# A nanobody meets a DUF4375 protein

Let's begin with a tryptophan. It sits on a helix among acidic neighbours in our target, a DUF4375 domain-containing protein from Aquimarina. Every structure and binding outcome here is computed, with nothing measured experimentally.

Here is the target: MSISDLDQKWFDFTGQYVDKLNQNNGDWSQLTKEEQELAALWRLEMDVHNGGFLQFFTNWGIDCYEHAIRCLKKIGAKKSLDIIRSSFTVIDKYKEDKRLKAYFDLYKLISEDDHTQLDLLDNQYWELPDNIQELTFRVYQVR

And our starting nanobody: QVQLQESGGGLVQAGGSLRLSCAASGNTYENFRMGWYRQAPGKEREFVAAIRENGRTHYADSVKGRFTISRDNAKNTVYLQMNSLKPEDTAVYYCASAFLLYWGQGTQVTVSS

Predicted structure:
Amino acid sequence: MSISDLDQKWFDFTGQYVDKLNQNNGDWSQLTKEEQELAALWRLEMDVHNGGFLQFFTNWGIDCYEHAIRCLKKIGAKKSLDIIRSSFTVIDKYKEDKRLKAYFDLYKLISEDDHTQLDLLDNQYWELPDNIQELTFRVYQVR
Amino acid sequence: QVQLQESGGGLVQAGGSLRLSCAASGNTYENFRMGWYRQAPGKEREFVAAIRENGRTHYADSVKGRFTISRDNAKNTVYLQMNSLKPEDTAVYYCASAFLLYWGQGTQVTVSS
Repeated sequence: MSISDLDQKWFDFTGQYVDKLNQNNGDWSQLTKEEQELAALWRLEMDVHNGGFLQFFTNWGIDCYEHAIRCLKKIGAKKSLDIIRSSFTVIDKYKEDKRLKAYFDLYKLISEDDHTQLDLLDNQYWELPDNIQELTFRVYQVR
Repeated sequence: QVQLQESGGGLVQAGGSLRLSCAASGNTYENFRMGWYRQAPGKEREFVAAIRENGRTHYADSVKGRFTISRDNAKNTVYLQMNSLKPEDTAVYYCASAFLLYWGQGTQVTVSS
């Protein structure tokens, strides 16, 4: 099986749960726990590999983060989990900032030093420290 | 649909140089992070280099100082300039878009001593 075949199967498998979430207007409660995990993992992978953790948090917020870390723990992606937790620590500094009306405001509020820290964490994640695709298939059964 | 086509691989002696190209077609409205990964026989794929939409770059430690990633957004093309090549750089090199779904077919780079 080629790299592209495994990635395509993973994309198709996880993406169906994002489709379900979207069909339910973003209401996570309409998904089972396992479906929440897989939908959040899809969103994490797509956004972090596009615009990094800042893009992920501004688009999807803390609810998606919580489902994503539950998924990363379950599949044993320990290095990736450590990285995303570090990125959350940076974002979480801003939770008491009264200028934070919506997560999109983080683009304006993030200090230069915190933006640099998020960039470094993005770089670590992009080095593929865990084989997310393989770990996903080991743990989640396709029905 | 995004399609990626790598070119520029080949056989080169140690210490030599090659320039890889990755032409993107299809969805040209999106400015994505682009990257190069490589895979040697029997090994997992390895990150090589990435370039962000804004031009900022990141390199694996093993290639830093020897390889340079760049992009030409007018041509939707990403380049990898590889200098001071070593036998351990031997691999199939893949271009990848921001989404892990979009990979090219790969181009073989072989570095002989």

Numbering runs sequentially along each chain, with no antibody scheme. The tryptophan is target W126, and binder R33, A50 and R52 gather around it. The binder's CDR3 lies against target F11, M46, H49 and N50, while its framework reaches target I3, D7 and L128.

## Round 1: A98L + L101A

In CDR3, binder A98 rests on target N50, and L101 on target F11. Introduce these substitutions and what you get is a large decline in predicted binding.

The variant cannot be placed reliably, so contacts offer no explanation. We keep the starting design.

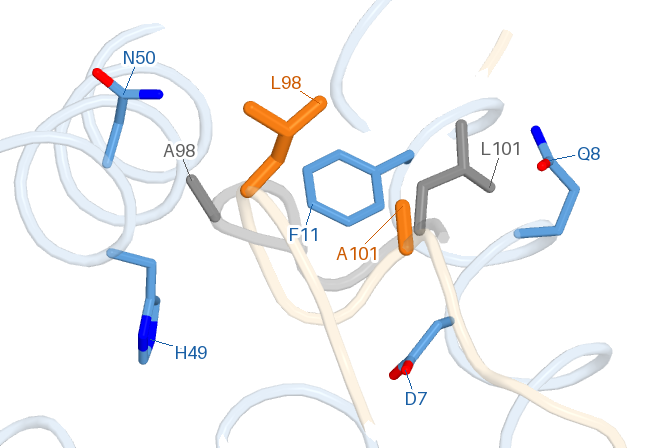
A98L + L101A near target F11 and N50, with old side chains gray, new ones orange and target residues blue. Throughout, dashed lines are the polar contacts of just the one model drawn; the description keeps to bonds found in a majority of the models.

## Round 2: R33A + R52K

Both binder arginines touch target W126. R33, in CDR1, also hydrogen-bonds to the target's H49 backbone, and R52, in CDR2, forms salt bridges with target D119 and D122. Assessed computationally, the variant underperforms the starting design.

Its pose is uncertain. Lysine keeps the charge, but perhaps the tryptophan favors arginine's flat guanidinium group.

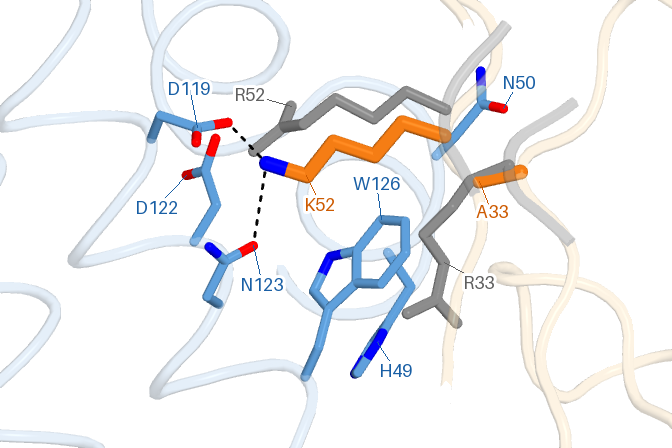
R33A + R52K near target H49, D119, D122 and W126.

## Round 3: E30G + F99G

Binder E30, in CDR1, has no lasting contact, while F99, in CDR3, leans on target M46. The model suggests that these substitutions leave affinity far higher than before, and we carry both forward.

G30 still has no steady partner, G99 only grazes the surface around M46, and binder Y37 loses its hydrogen bond to the target's W126 backbone. Contacts don't explain the gain; shedding bulk or negative charge might.

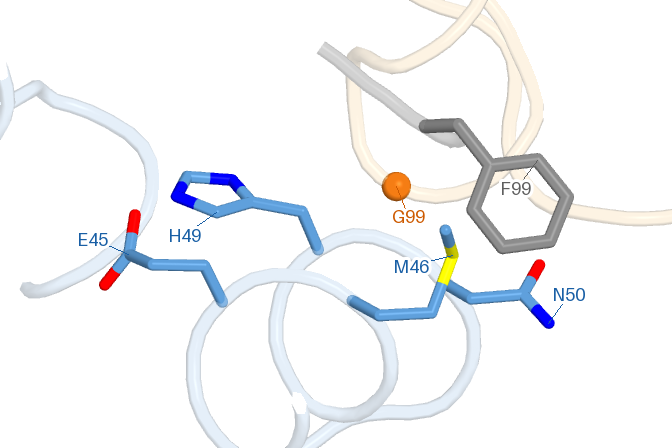
F99G beside target E45, M46, H49 and N50.

## Round 4: A98I + L101D

Binder A98 now brushes target M46, and L101 lies against target F11 and M46. Computationally, the variant binds very unfavorably compared with the best design so far.

I98 makes only faint contact, and D101 keeps leucine's neighbours. A carboxylate against those nonpolar side chains probably pays dearly for losing its water.

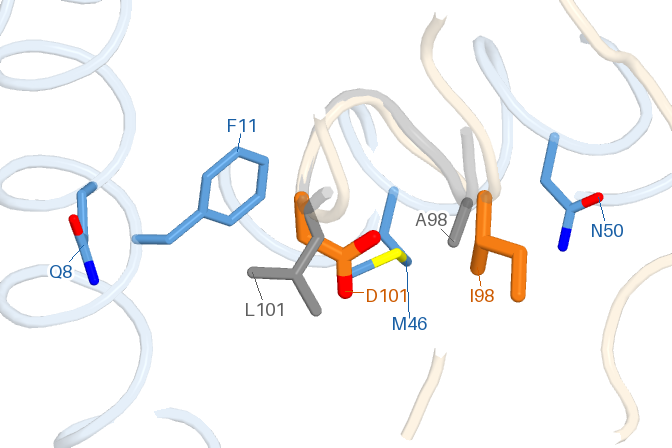
A98I + L101D near target F11, M46 and N50.

## Round 5: R33A + L100R

Binder R33 touches target H49, N50 and W126, and L100, in CDR3, also meets H49. Following these substitutions, predicted affinity decreases sharply.

R100 gains a salt bridge to target E45 and a hydrogen bond to H49. A33 bonds to N50 through its backbone but lets go of H49, a loss that may outweigh those gains.

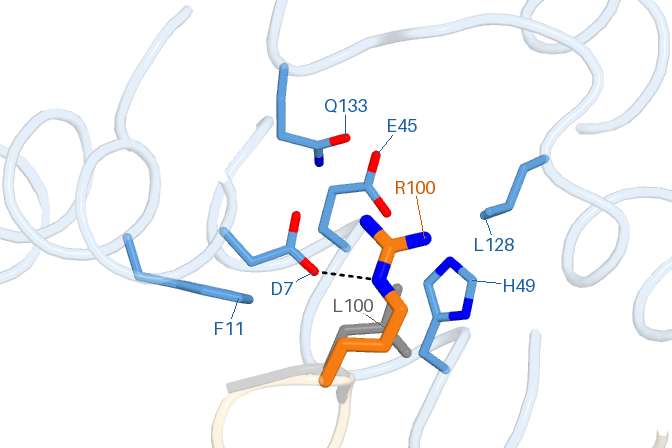
L100R near target E45 and H49.

## Round 6: F32I + L101Y

Binder F32, in CDR1, sits against target N50, and L101 against target F11 and M46. The predicted verdict on affinity: no real departure from the best design so far, which we keep.

Y101 adds contact with target W10 and hydrogen bonds to target E45 and Q133, while the binder's backbone at 32 and 33 bonds to N50. Such bonds may simply replace ones made with water.

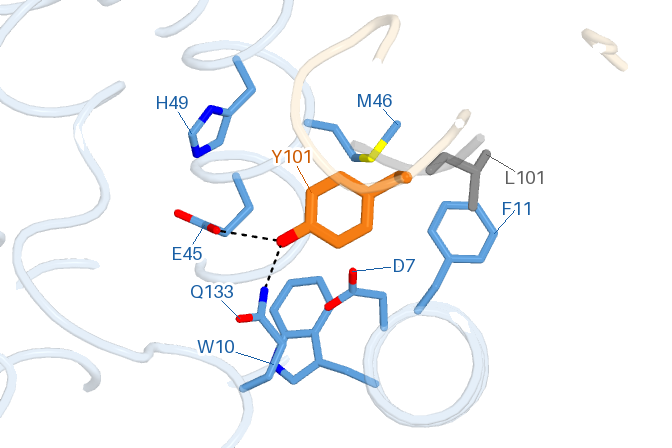
L101Y among target W10, F11, E45, M46 and Q133.

## Round 7: F32N + A98G

Again we start from binder F32 on target N50, with A98 skimming target M46. Introduce this pair and what you get is an improvement in predicted binding, so both go forward.

N32 keeps the N50 contact, and the binder's backbone at 32 and 33 hydrogen-bonds to that residue. Those bonds also appear in round 6, so they can't be the whole story. Smaller side chains may let the loops settle more easily.

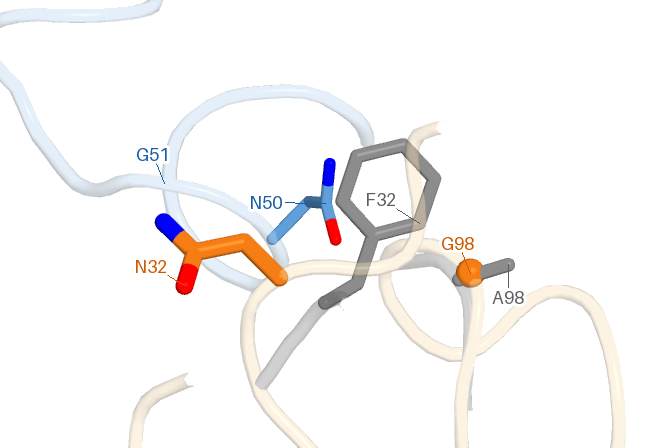
F32N + A98G near target N50 and G51.

## Round 8: H58T + G99M

Binder H58, in CDR2, touches target N123 and hydrogen-bonds to target E127; G99 grazes the M46 region. Assessed in the model, the variant greatly underperforms the best design so far.

T58 bonds to N123 but loses E127. M99 reaches M46 as binder L101 loses it. The missing bond, renewed CDR3 crowding, or both could be responsible.

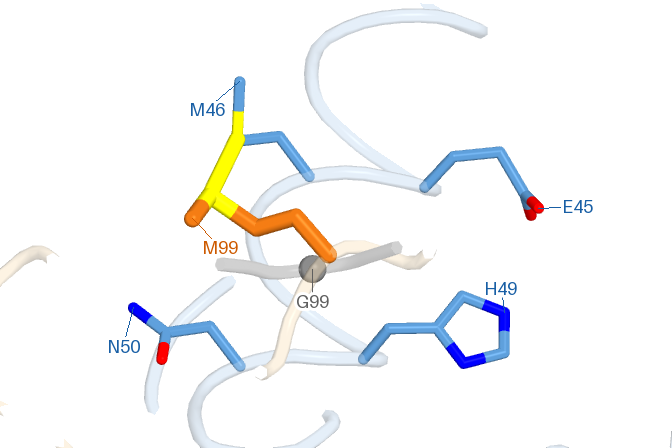
G99M beside target M46 and H49.

## Round 9: N32I + R33I

Binder N32 and R33 both hold target N50, and R33 also bonds to the target's H49 backbone. The model suggests that two isoleucines leave affinity far lower than before.

I32 scarcely reaches N50. I33 retains target N50 and W126, but its hydrocarbon side chain cannot bond to H49, which likely loosens CDR1.

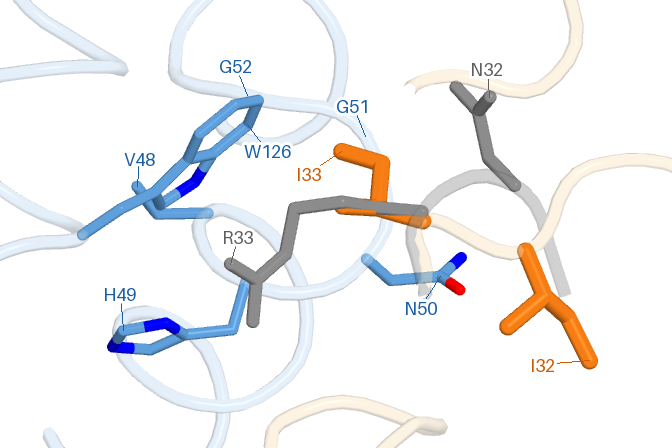
N32I + R33I near target H49, N50, G51 and W126.

## Round 10: R52E + Y59P

In CDR2, binder R52 pairs with target D119 and D122, while Y59 just brushes target E127. Computationally, this variant binds much less favorably than the best design so far.

E52 puts a negative charge beside D119, and binder H58 loses its E127 bond. Repulsion is a likely cause, though proline may also distort the backbone.

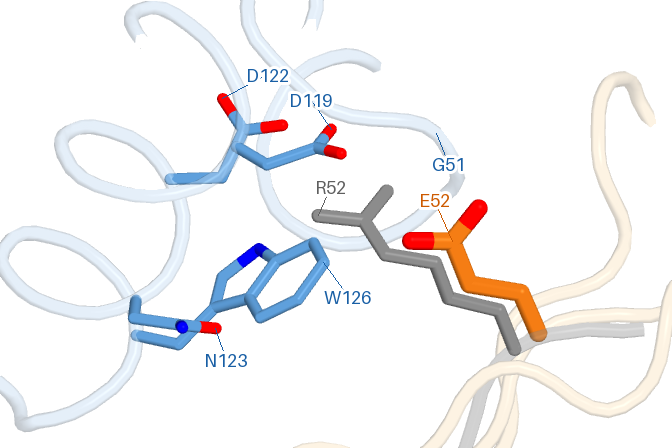
R52E near target D119, D122 and W126.

## Round 11: R56E + L100K

Binder R56, in CDR2, forms a salt bridge with target D119, and L100 touches target H49. With the best design so far as reference, predicted affinity decreases steeply.

K100 pairs with target E45, but E56 now faces D119, acid against acid. That repulsion plausibly dominates, although charge at 100 could carry its own cost.

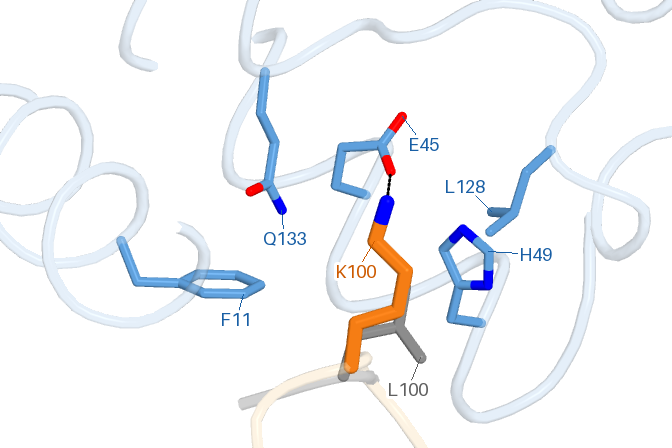
L100K near target E45, H49 and L128.

## Round 12: R52V + G98E

Binder R52 spans target D119, D122 and W126, while G98 hardly meets target M46. The predicted verdict: a large decline from the best design so far.

No dependable pose emerges. Valine cannot form salt bridges, and glutamate may fit poorly in glycine's place.

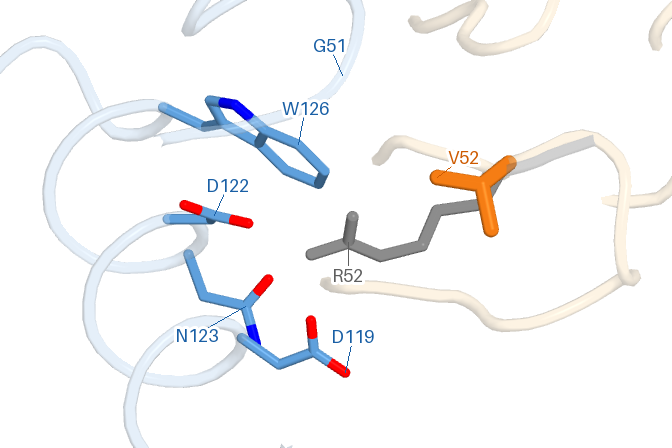
R52V laid onto the earlier design's pose, near target D119, D122 and W126.

## Round 13: A50I + H58A

In CDR2, binder A50 nestles against target W126, and H58 engages target N123 and E127. Introduce these substitutions and you get much weaker predicted binding.

The model can't settle on a placement. Isoleucine might crowd the tryptophan, and alanine lacks histidine's hydrogen-bonding ring.

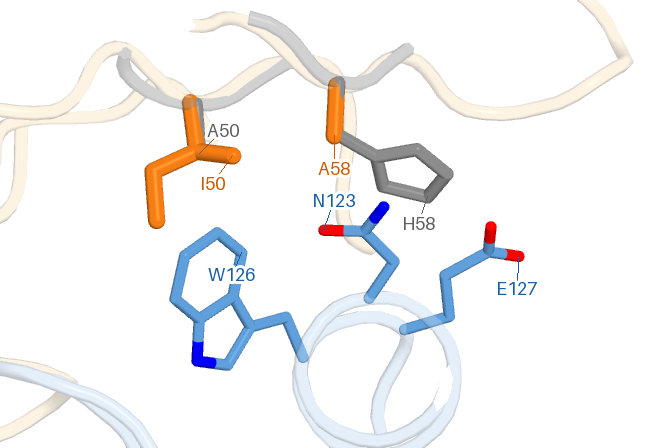
A50I + H58A laid onto the earlier design's pose, near target N123, W126 and E127.

## Round 14: R33Y + Y59P

Binder R33 bonds to target H49 and N50, and Y59 lightly touches target E127. Assessed computationally, the variant falls far short of the best design so far.

Y33 still covers target H49, N50 and W126, but without the hydrogen bonds, and P59 has no stable contact. Packing alone may be insufficient, though proline could share the blame.

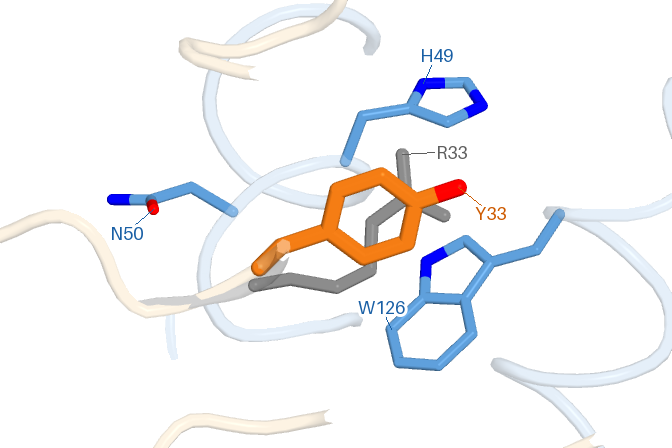
R33Y against target H49, N50 and W126.

## Round 15: G30Y + H58N

By now binder G30 bonds through its backbone to target N50, while H58 bonds to target E127. The model suggests that these substitutions leave affinity much lower.

The binding geometry is unresolved. CDR1 may need glycine's flexibility, or asparagine may fail to reach E127.

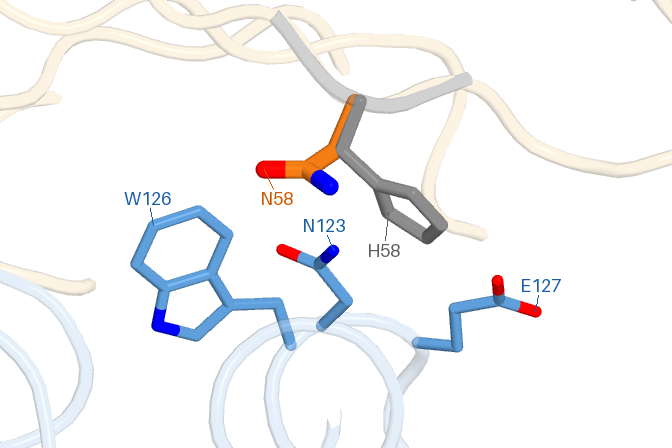
H58N laid onto the earlier design's pose, near target N123 and E127.

## Round 16: R33Y + G98K

Binder R33 lies across target H49, N50 and W126, and G98 skims target M46. Computationally, the variant binds unfavorably compared with the best design so far.

Y33 keeps that packing and a backbone bond to N50, while K98 makes only glancing contacts. Arginine's bond to H49 disappears, and a new one from the binder's G99 backbone may partly compensate.

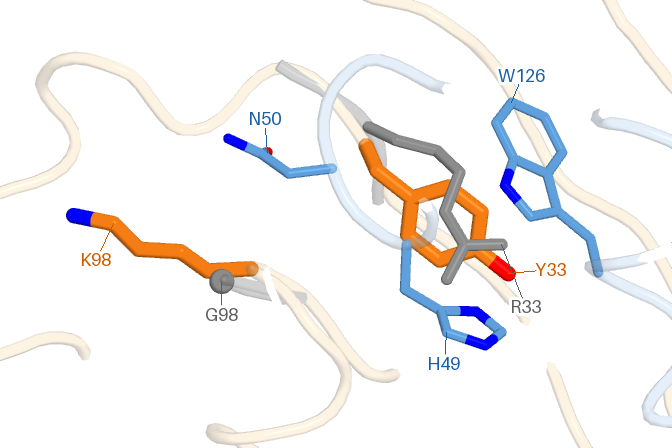
R33Y + G98K near target H49, N50 and W126.

## Round 17: N32S + R33G

Binder N32 holds target N50, and R33 stretches from target H49 to W126. Following these substitutions, predicted affinity decreases greatly.

S32 only grazes N50, and G33 keeps just a backbone bond to it. Losing the arginine's reach is a likely contributor.

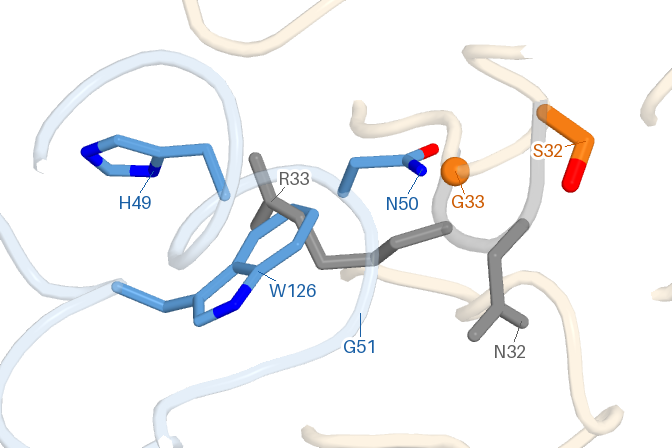
N32S + R33G near target H49, N50 and W126.

## What this target wants

The best design overall comes from round 7. It carries E30G + F32N + A98G + F99G and is predicted to bind far better than the start, with a confidently modelled interface.

Its sequence is: QVQLQESGGGLVQAGGSLRLSCAASGNTYGNNRMGWYRQAPGKEREFVAAIRENGRTHYADSVKGRFTISRDNAKNTVYLQMNSLKPEDTAVYYCASGGLLYWGQGTQVTVSS

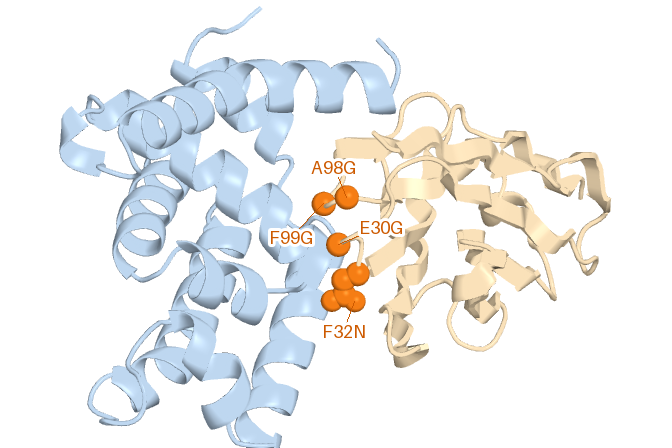
The final complex, with the target pale blue, the binder pale orange and side chains that differ from the start as orange spheres.

Our substitutions come in pairs, so lessons about single positions are inferences. The predictions favor arginine at binder 33, linking target H49, N50 and W126, and arginines at 52 and 56, facing the target's acidic D119 and D122 patch. They favor a small alanine at 50 against W126, and histidine at 58 for target N123 and E127.

In the binder's loops, they favor glycine at 30, 98 and 99, asparagine at 32, and leucines at 100 and 101, with tyrosine apparently tolerated at 101. Framework R45 and W103 hold target I3 and D7, though neither is varied here.

What the predictions discourage is an acid facing target D119 or F11, bulk at binder 98 or 99, and giving up an established arginine for a new salt bridge to target E45.